Biochemist: A phenylalanine stands out at this site, sitting on a strand among prolines and aliphatic side chains. It belongs to our target, a CheW-like domain-containing protein from Cyanophyceae.

The target sequence is: MVLKTRRRRQPQPVVMEQFLTFLIRQEQFAVPMAQANRVIPLPPIYGDRSRRGVGLVNHGDREILVIEIGRCLFAEPLSAAETEKLKFLLILQPDLAGEWLGFPLVDPPIIERVPQDHIHPIPKNYLHWGNIHHVSSLMVSSTNDPNLPPIFIVDVPQVLASLKTL

The starting design, a 64-residue minibinder, is: MLTEEEKYEEFLEYLKENDPDFYDFFEGVKENADTEEGKKLLKVFLELFNEQKEEYFKEKEKEQ

Predicted structure:
Amino acid sequence: MVLKTRRRRQPQPVVMEQFLTFLIRQEQFAVPMAQANRVIPLPPIYGDRSRRGVGLVNHGDREILVIEIGRCLFAEPLSAAETEKLKFLLILQPDLAGEWLGFPLVDPPIIERVPQDHIHPIPKNYLHWGNIHHVSSLMVSSTNDPNLPPIFIVDVPQVLASLKTL
Amino acid sequence: MLTEEEKYEEFLEYLKENDPDFYDFFEGVKENADTEEGKKLLKVFLELFNEQKEEYFKEKEKEQ
């Protein structure tokens, strides 16, 4: 009895990554969960008089720079109709300079847990498709269905850099 | 044997130690649930929380 062969019943854990995903114009985007702080209802935005897609909100004791992320990703402003639908704010962890950022969204983001092998380089033709900017060279495949569109990973440092070169 | 309330609290403690990013995110959503948008956020993330809670207790029972 003591020498009974033990059958292995648990596979090795698959390395899983967590993302927050959201839709802008028909494309799916993601931010790694570790780069996110929280999501809240969109507070009133101040200082957006230039209509350059940058404003400020207050949340608690902190001031958050609100980036119209669709403007950055598609290199053109959102329409007034699109802007009116923004109802949520995804607040990111502060950058190395301590700056707080937020992305306004139409709908709540979705938490996706994906196996690490679903994260792979963007095919060359995808980068030309839809004229998308400021995304990582890596993307997330949609689960186990290769017919679903990919999920682009936002490159937050690139977004920040684009604002500083106004 | 455990009540639903006891299961909730146990899983919440598990998250705090083993998935602190989700724990903090979920706590933040609960703090802002006083508006219609905040309630929509809570509904979305509570559904995910409960799904993960069910998975946790299923795995825990297999270890027994």

How does the binder meet the site?

Structural biologist: Its second and third helices cover a largely hydrophobic surface that includes that residue, Phe88, along with the target's Val39, Pro41, Pro108 and Ile111. All structures here are computed, and every statement about binding is a prediction from a modeled interface, not a measurement. Each trial is compared with the best design so far, the reference.

Biochemist: The first trial is F25Y, in helix 2. What does the binder's Phe25 touch?

Structural biologist: It lies against the target's Leu20, Met33, Ala36 through Val39, and Leu90. Tyrosine is predicted to be strongly deleterious. The variant has no reliable pose, perhaps because the added hydroxyl crowds a mostly nonpolar pocket.

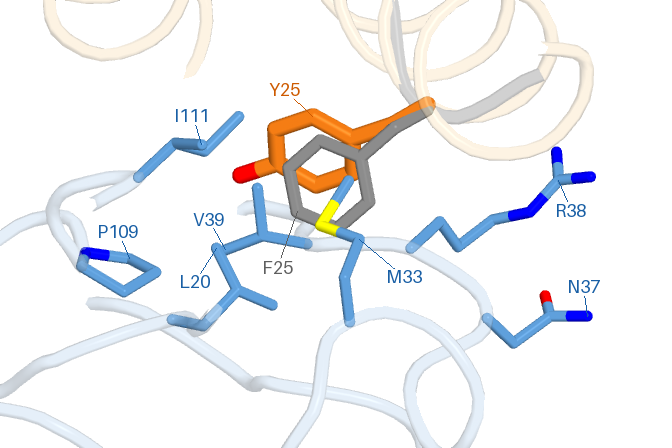
F25Y laid onto the earlier design's pose near Leu20, Met33 and Val39, with the old side chain gray, the new one orange and target residues blue. Here and below, any dashes link polar atoms that lie close in one sampled model; the text counts only contacts that most of the models share.

Biochemist: What about V44Y, in helix 3?

Structural biologist: The binder's Val44 rests on Pro108, in a target loop. The mutation is predicted to weaken binding. Its placement is uncertain, but a large ring may not fit where valine does.

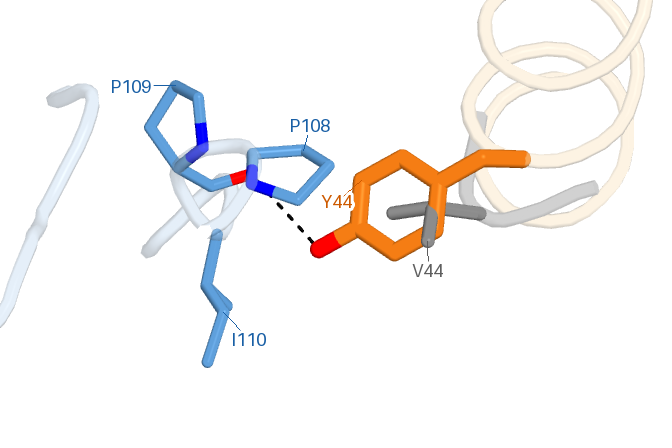
V44Y beside the target's Pro108, Pro109 and Ile110.

Biochemist: And L41I, on the same helix?

Structural biologist: The binder's Leu41 nestles among the target's Val39, Ile40, Pro41, Phe88 and Pro108. Isoleucine ranks far worse, with no dependable pose. The two residues are isomers, so I suspect shape matters here as well as hydrophobicity.

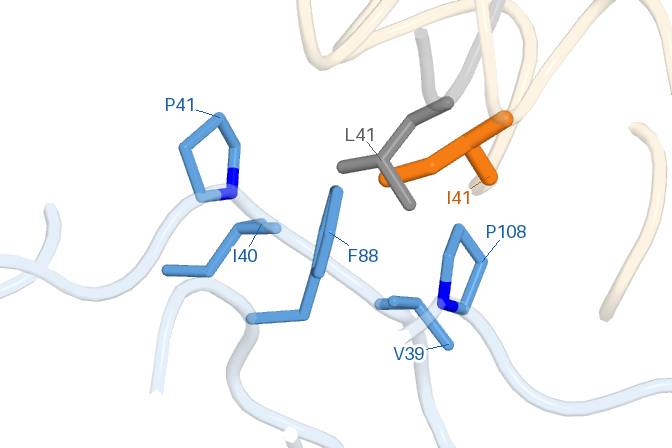
L41I among the target's Val39, Ile40, Pro41, Phe88 and Pro108.

Biochemist: L41M puts a flexible chain in that spot.

Structural biologist: It replaces the same leucine contacts and is predicted to bind more weakly. The pose is again uncertain. Methionine might adapt to the hollow without filling it as leucine's forked tip does.

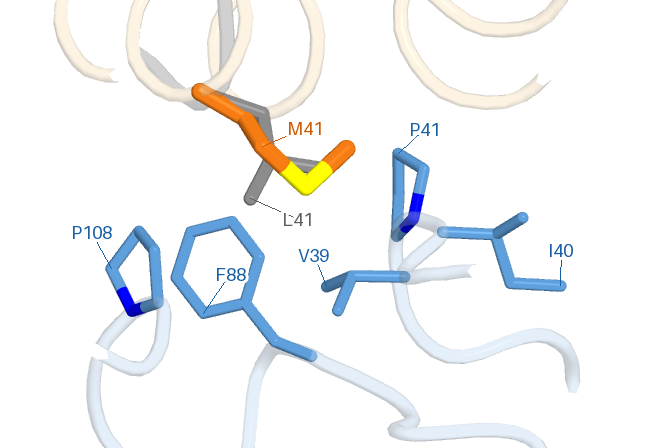
L41M with the target's Val39, Ile40, Pro41, Phe88 and Pro108.

Biochemist: How does V44I fare?

Structural biologist: This changes the valine on the target's Pro108, and it ranks worse. There are no trustworthy new contacts to inspect, though together with tyrosine it suggests little spare room.

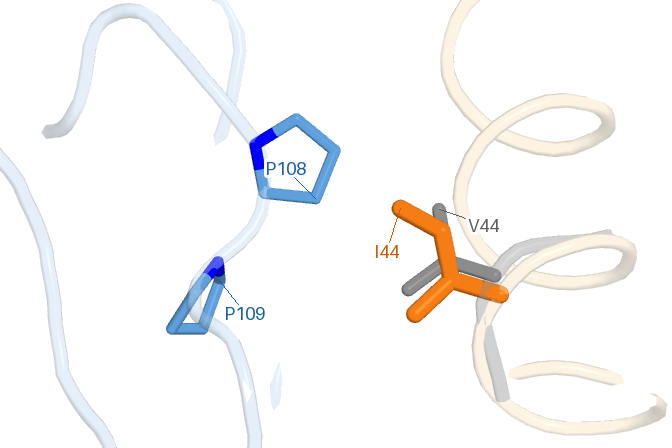
V44I next to the target's Pro108 and Pro109.

Biochemist: What happens with L41Y?

Structural biologist: Here the leucine between the target's Val39 and Phe88 becomes aromatic. It is predicted to bind much worse, and no convincing pose emerges. Every substitution at this position loses ground, which points to a hollow closely matched to leucine.

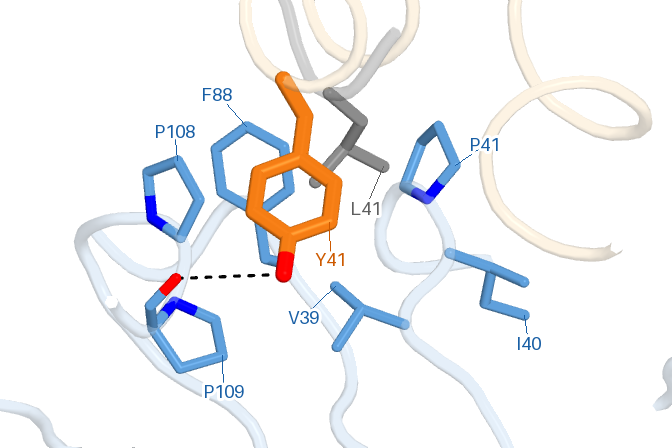
L41Y near the target's Val39, Pro41, Phe88 and Pro108.

Biochemist: Q52K adds a positive charge farther along helix 3.

Structural biologist: The binder's Gln52 only grazes the target's Arg113. Lysine is predicted to be deleterious. Repulsion from the arginine is plausible, although the pose is too uncertain to show it.

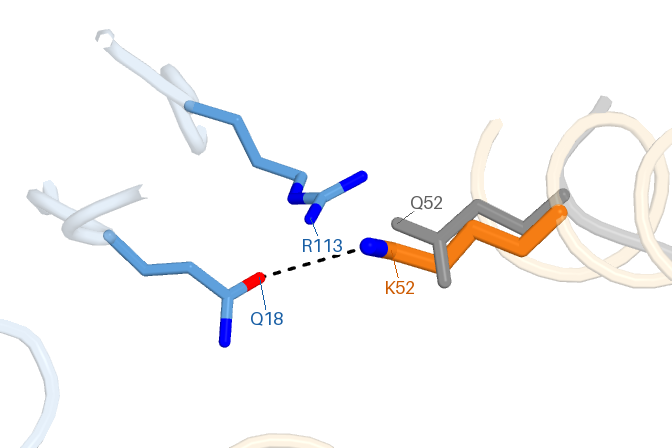
Q52K near the target's Gln18 and Arg113.

Biochemist: What about D19E, in the loop before helix 2?

Structural biologist: The binder's Asp19 hydrogen-bonds to the target's Gln18. Glutamate is predicted to weaken binding and leaves the placement in doubt. The charge is unchanged, so the extra length may misplace the carboxylate.

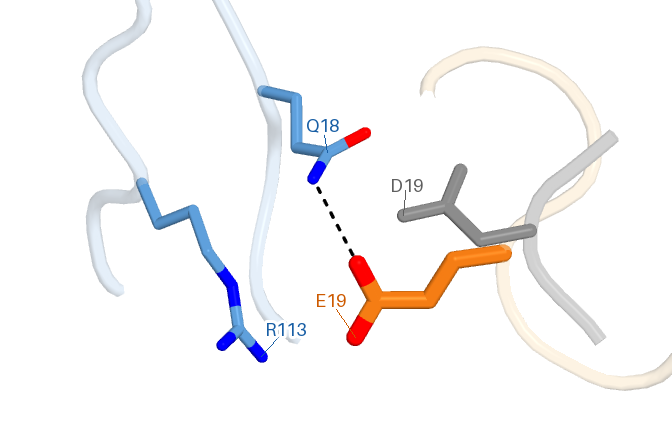
D19E with the target's Gln18 and Arg113.

Biochemist: And F25S?

Structural biologist: That removes the ring lying against the target's Leu20, Met33 and neighbors. The variant ranks worse, without a reliable pose. Serine and tyrosine both bring a hydroxyl, so this pocket may prefer a wholly nonpolar side chain.

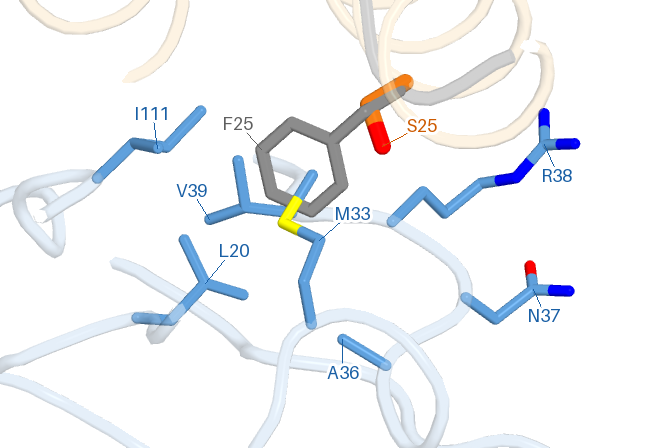
F25S laid onto the earlier design's pose, near the target's Leu20, Met33 and Val39.

Biochemist: D19Q swaps the loop's acid for an amide.

Structural biologist: The contact at stake is again the hydrogen bond to the target's Gln18. Glutamine is predicted to bind worse, with an unsettled pose. Like glutamate, it is longer than aspartate, whose short reach may suit this loop.

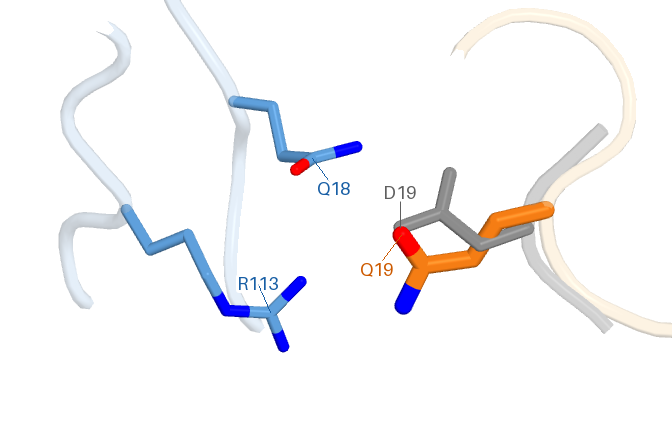
D19Q laid onto the earlier design's pose, near the target's Gln18 and Arg113.

Biochemist: What does G38P do?

Structural biologist: The binder's Gly38, early in helix 3, just brushes the target's Pro41. Proline is predicted to be strongly deleterious. No pose is dependable, but its rigid ring could distort the helix or crowd the target.

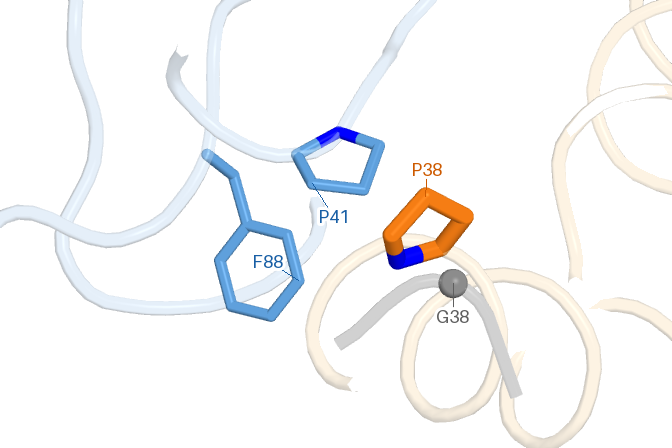
G38P laid onto the earlier design's pose, by the target's Pro41 and Phe88.

Biochemist: Next is L48Y, also in helix 3.

Structural biologist: The binder's Leu48 sits against the target's Ile111. Tyrosine is predicted to bind much more tightly, and this variant becomes the reference. Tyr48 keeps the Ile111 contact, leans on the target's Arg113 and hydrogen-bonds to its Gln18, while the binder's Phe45 now reaches the target's Leu20. A ring with a polar tip seems suited to this border between nonpolar and polar surface, though that need not explain the gain.

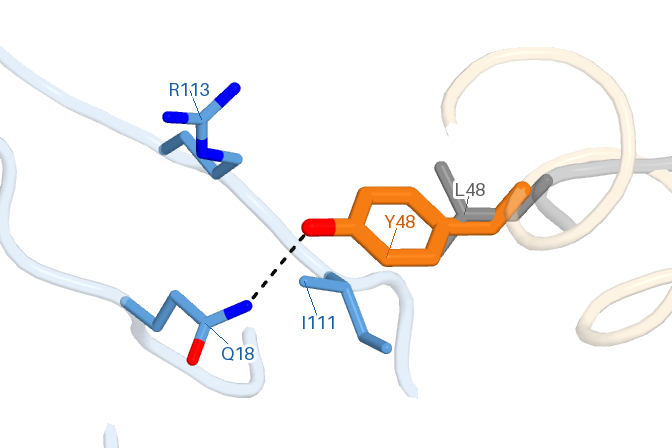
L48Y with the target's Gln18, Ile111 and Arg113.

Biochemist: And K62S, near the binder's C-terminus?

Structural biologist: Lys62 has only a glancing contact with the target's Arg9. The mutation is predicted to be neutral, so the reference stands. Serine makes no lasting contact, and the position probably contributes little.

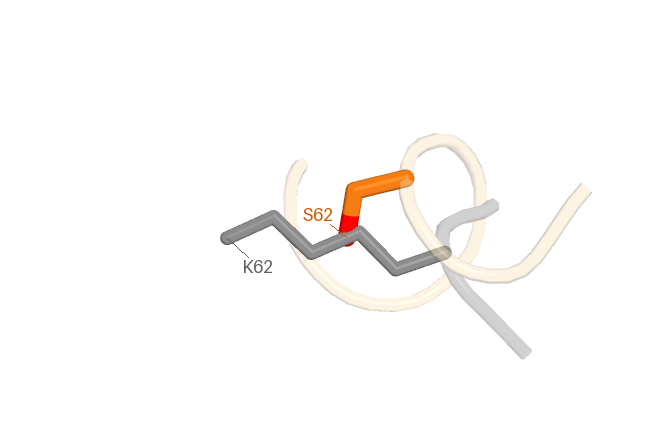
K62S, with no target residue close enough to be drawn.

Biochemist: What about N32E, in helix 2?

Structural biologist: In the reference, the binder's Asn32 touches the target's Pro41. Glutamate ranks about the same and is not kept. It lies against the target's Ile40 and hydrogen-bonds to its His59, while the binder's Asp21 picks up the target's Ala34. Polar bonds at an exposed edge may offer little over bonds to water.

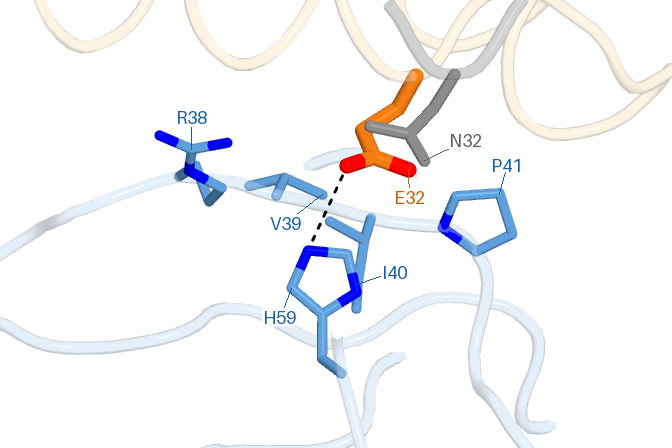
N32E near the target's Ile40, Pro41 and His59.

Biochemist: Y48A cuts the tyrosine back to a methyl group.

Structural biologist: That ring contacts the target's Gln18, Ile111 and Arg113. Predicted binding is essentially unchanged, and the reference keeps Tyr48. Alanine hardly reaches Ile111, so the tyrosine's contacts do not explain its advantage over leucine. Removing leucine may be what matters, but that is a guess.

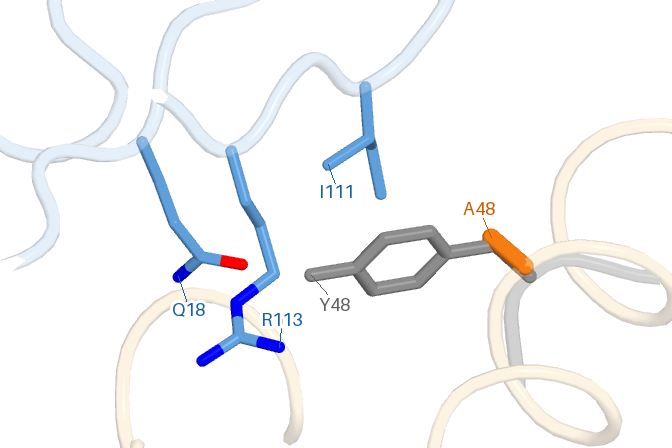
Y48A with the target's Gln18, Ile111 and Arg113.

Biochemist: How about F25I?

Structural biologist: The binder's Phe25 still spans the target's pocket from Leu20 and Met33 to Val39 and Leu90. Isoleucine is predicted to strengthen binding greatly, and it joins Tyr48 in the new reference. Ile25 touches only the target's Met33, so the gain does not come from broader contact here. A smaller side chain that stays nonpolar, unlike serine or tyrosine, may let the helices settle better. Those two were tried with Leu48, however, so the comparison is imperfect.

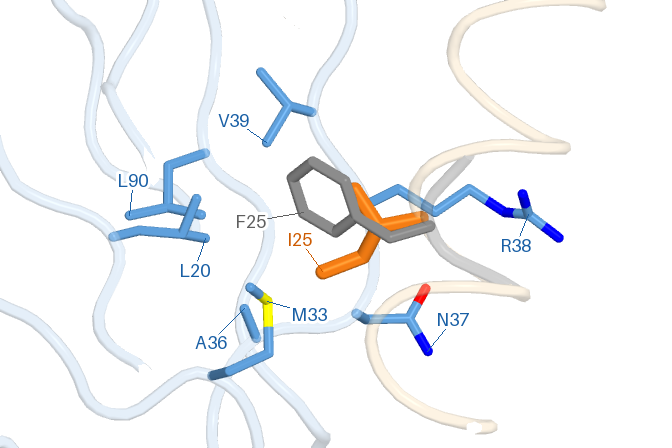
F25I near the target's Leu20, Met33, Val39 and Leu90.

Biochemist: E37W puts a large ring near the start of helix 3.

Structural biologist: The binder's Glu37 lies against the target's Pro41 and Phe88. Tryptophan is predicted to be neutral and is not carried forward. It keeps both contacts and adds the target's Lys87, but the binder's Asn32 and Leu41 lose touch with Pro41. The gains and losses may cancel.

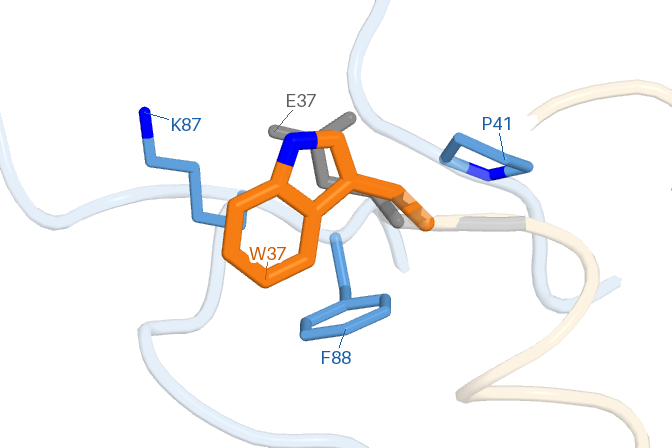
E37W with the target's Pro41, Lys87 and Phe88.

Biochemist: And Y48A with Ile25 in place?

Structural biologist: Tyr48 still hydrogen-bonds to the target's Gln18 and rests on its Ile111 and Arg113. Alanine again ranks about level, leaving the reference as it is. Ala48 touches Ile111, and the binder's Gln52 trades its hydrogen bond to Arg113 for one to Gln18 while still lying against the arginine. That rearrangement may compensate for the missing ring.

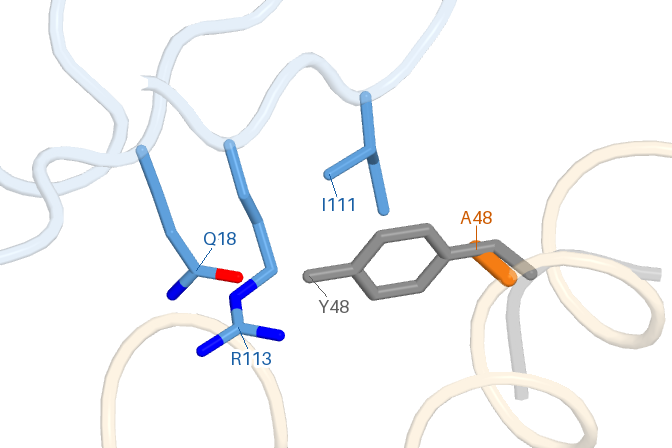
Y48A in the Ile25 design, beside the target's Gln18, Ile111 and Arg113.

Biochemist: Which design is best overall?

Structural biologist: The one carrying F25I/L48Y. It ranks far better than the start, and its interface is predicted with confidence.

Its sequence is: MLTEEEKYEEFLEYLKENDPDFYDIFEGVKENADTEEGKKLLKVFLEYFNEQKEEYFKEKEKEQ

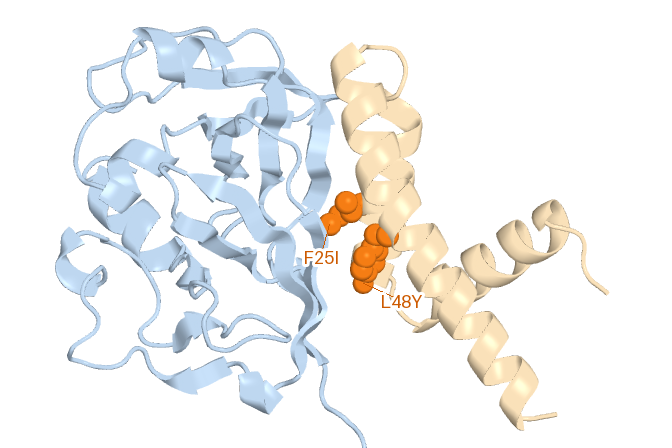
The final complex, with the target pale blue, the binder pale orange and the side chains that differ from the start as orange spheres.

Biochemist: So what does this target want from a binder?

Structural biologist: The predictions favor a closely fitted hydrophobic core. That means leucine at binder position 41, against the target's Val39, Pro41, Phe88 and Pro108, valine at 44 on Pro108, and isoleucine at 25 against Met33. The binder's Phe22 and Phe45 cover the target's Ile111, though neither is varied. At 48, tyrosine is favored over leucine, yet alanine does about as well.

Around that core, the predictions favor a short aspartate at binder position 19 for the target's Gln18. The binder's Gln52 hydrogen-bonds to the target's Arg113, and its Glu55 forms a salt bridge with the same arginine. Positions 32, 37 and 62 tolerate the mutations tried without a predicted gain. The changes to avoid are reshaping Leu41, enlarging Val44, lengthening Asp19, and placing serine or tyrosine at 25, proline at 38 or lysine at 52.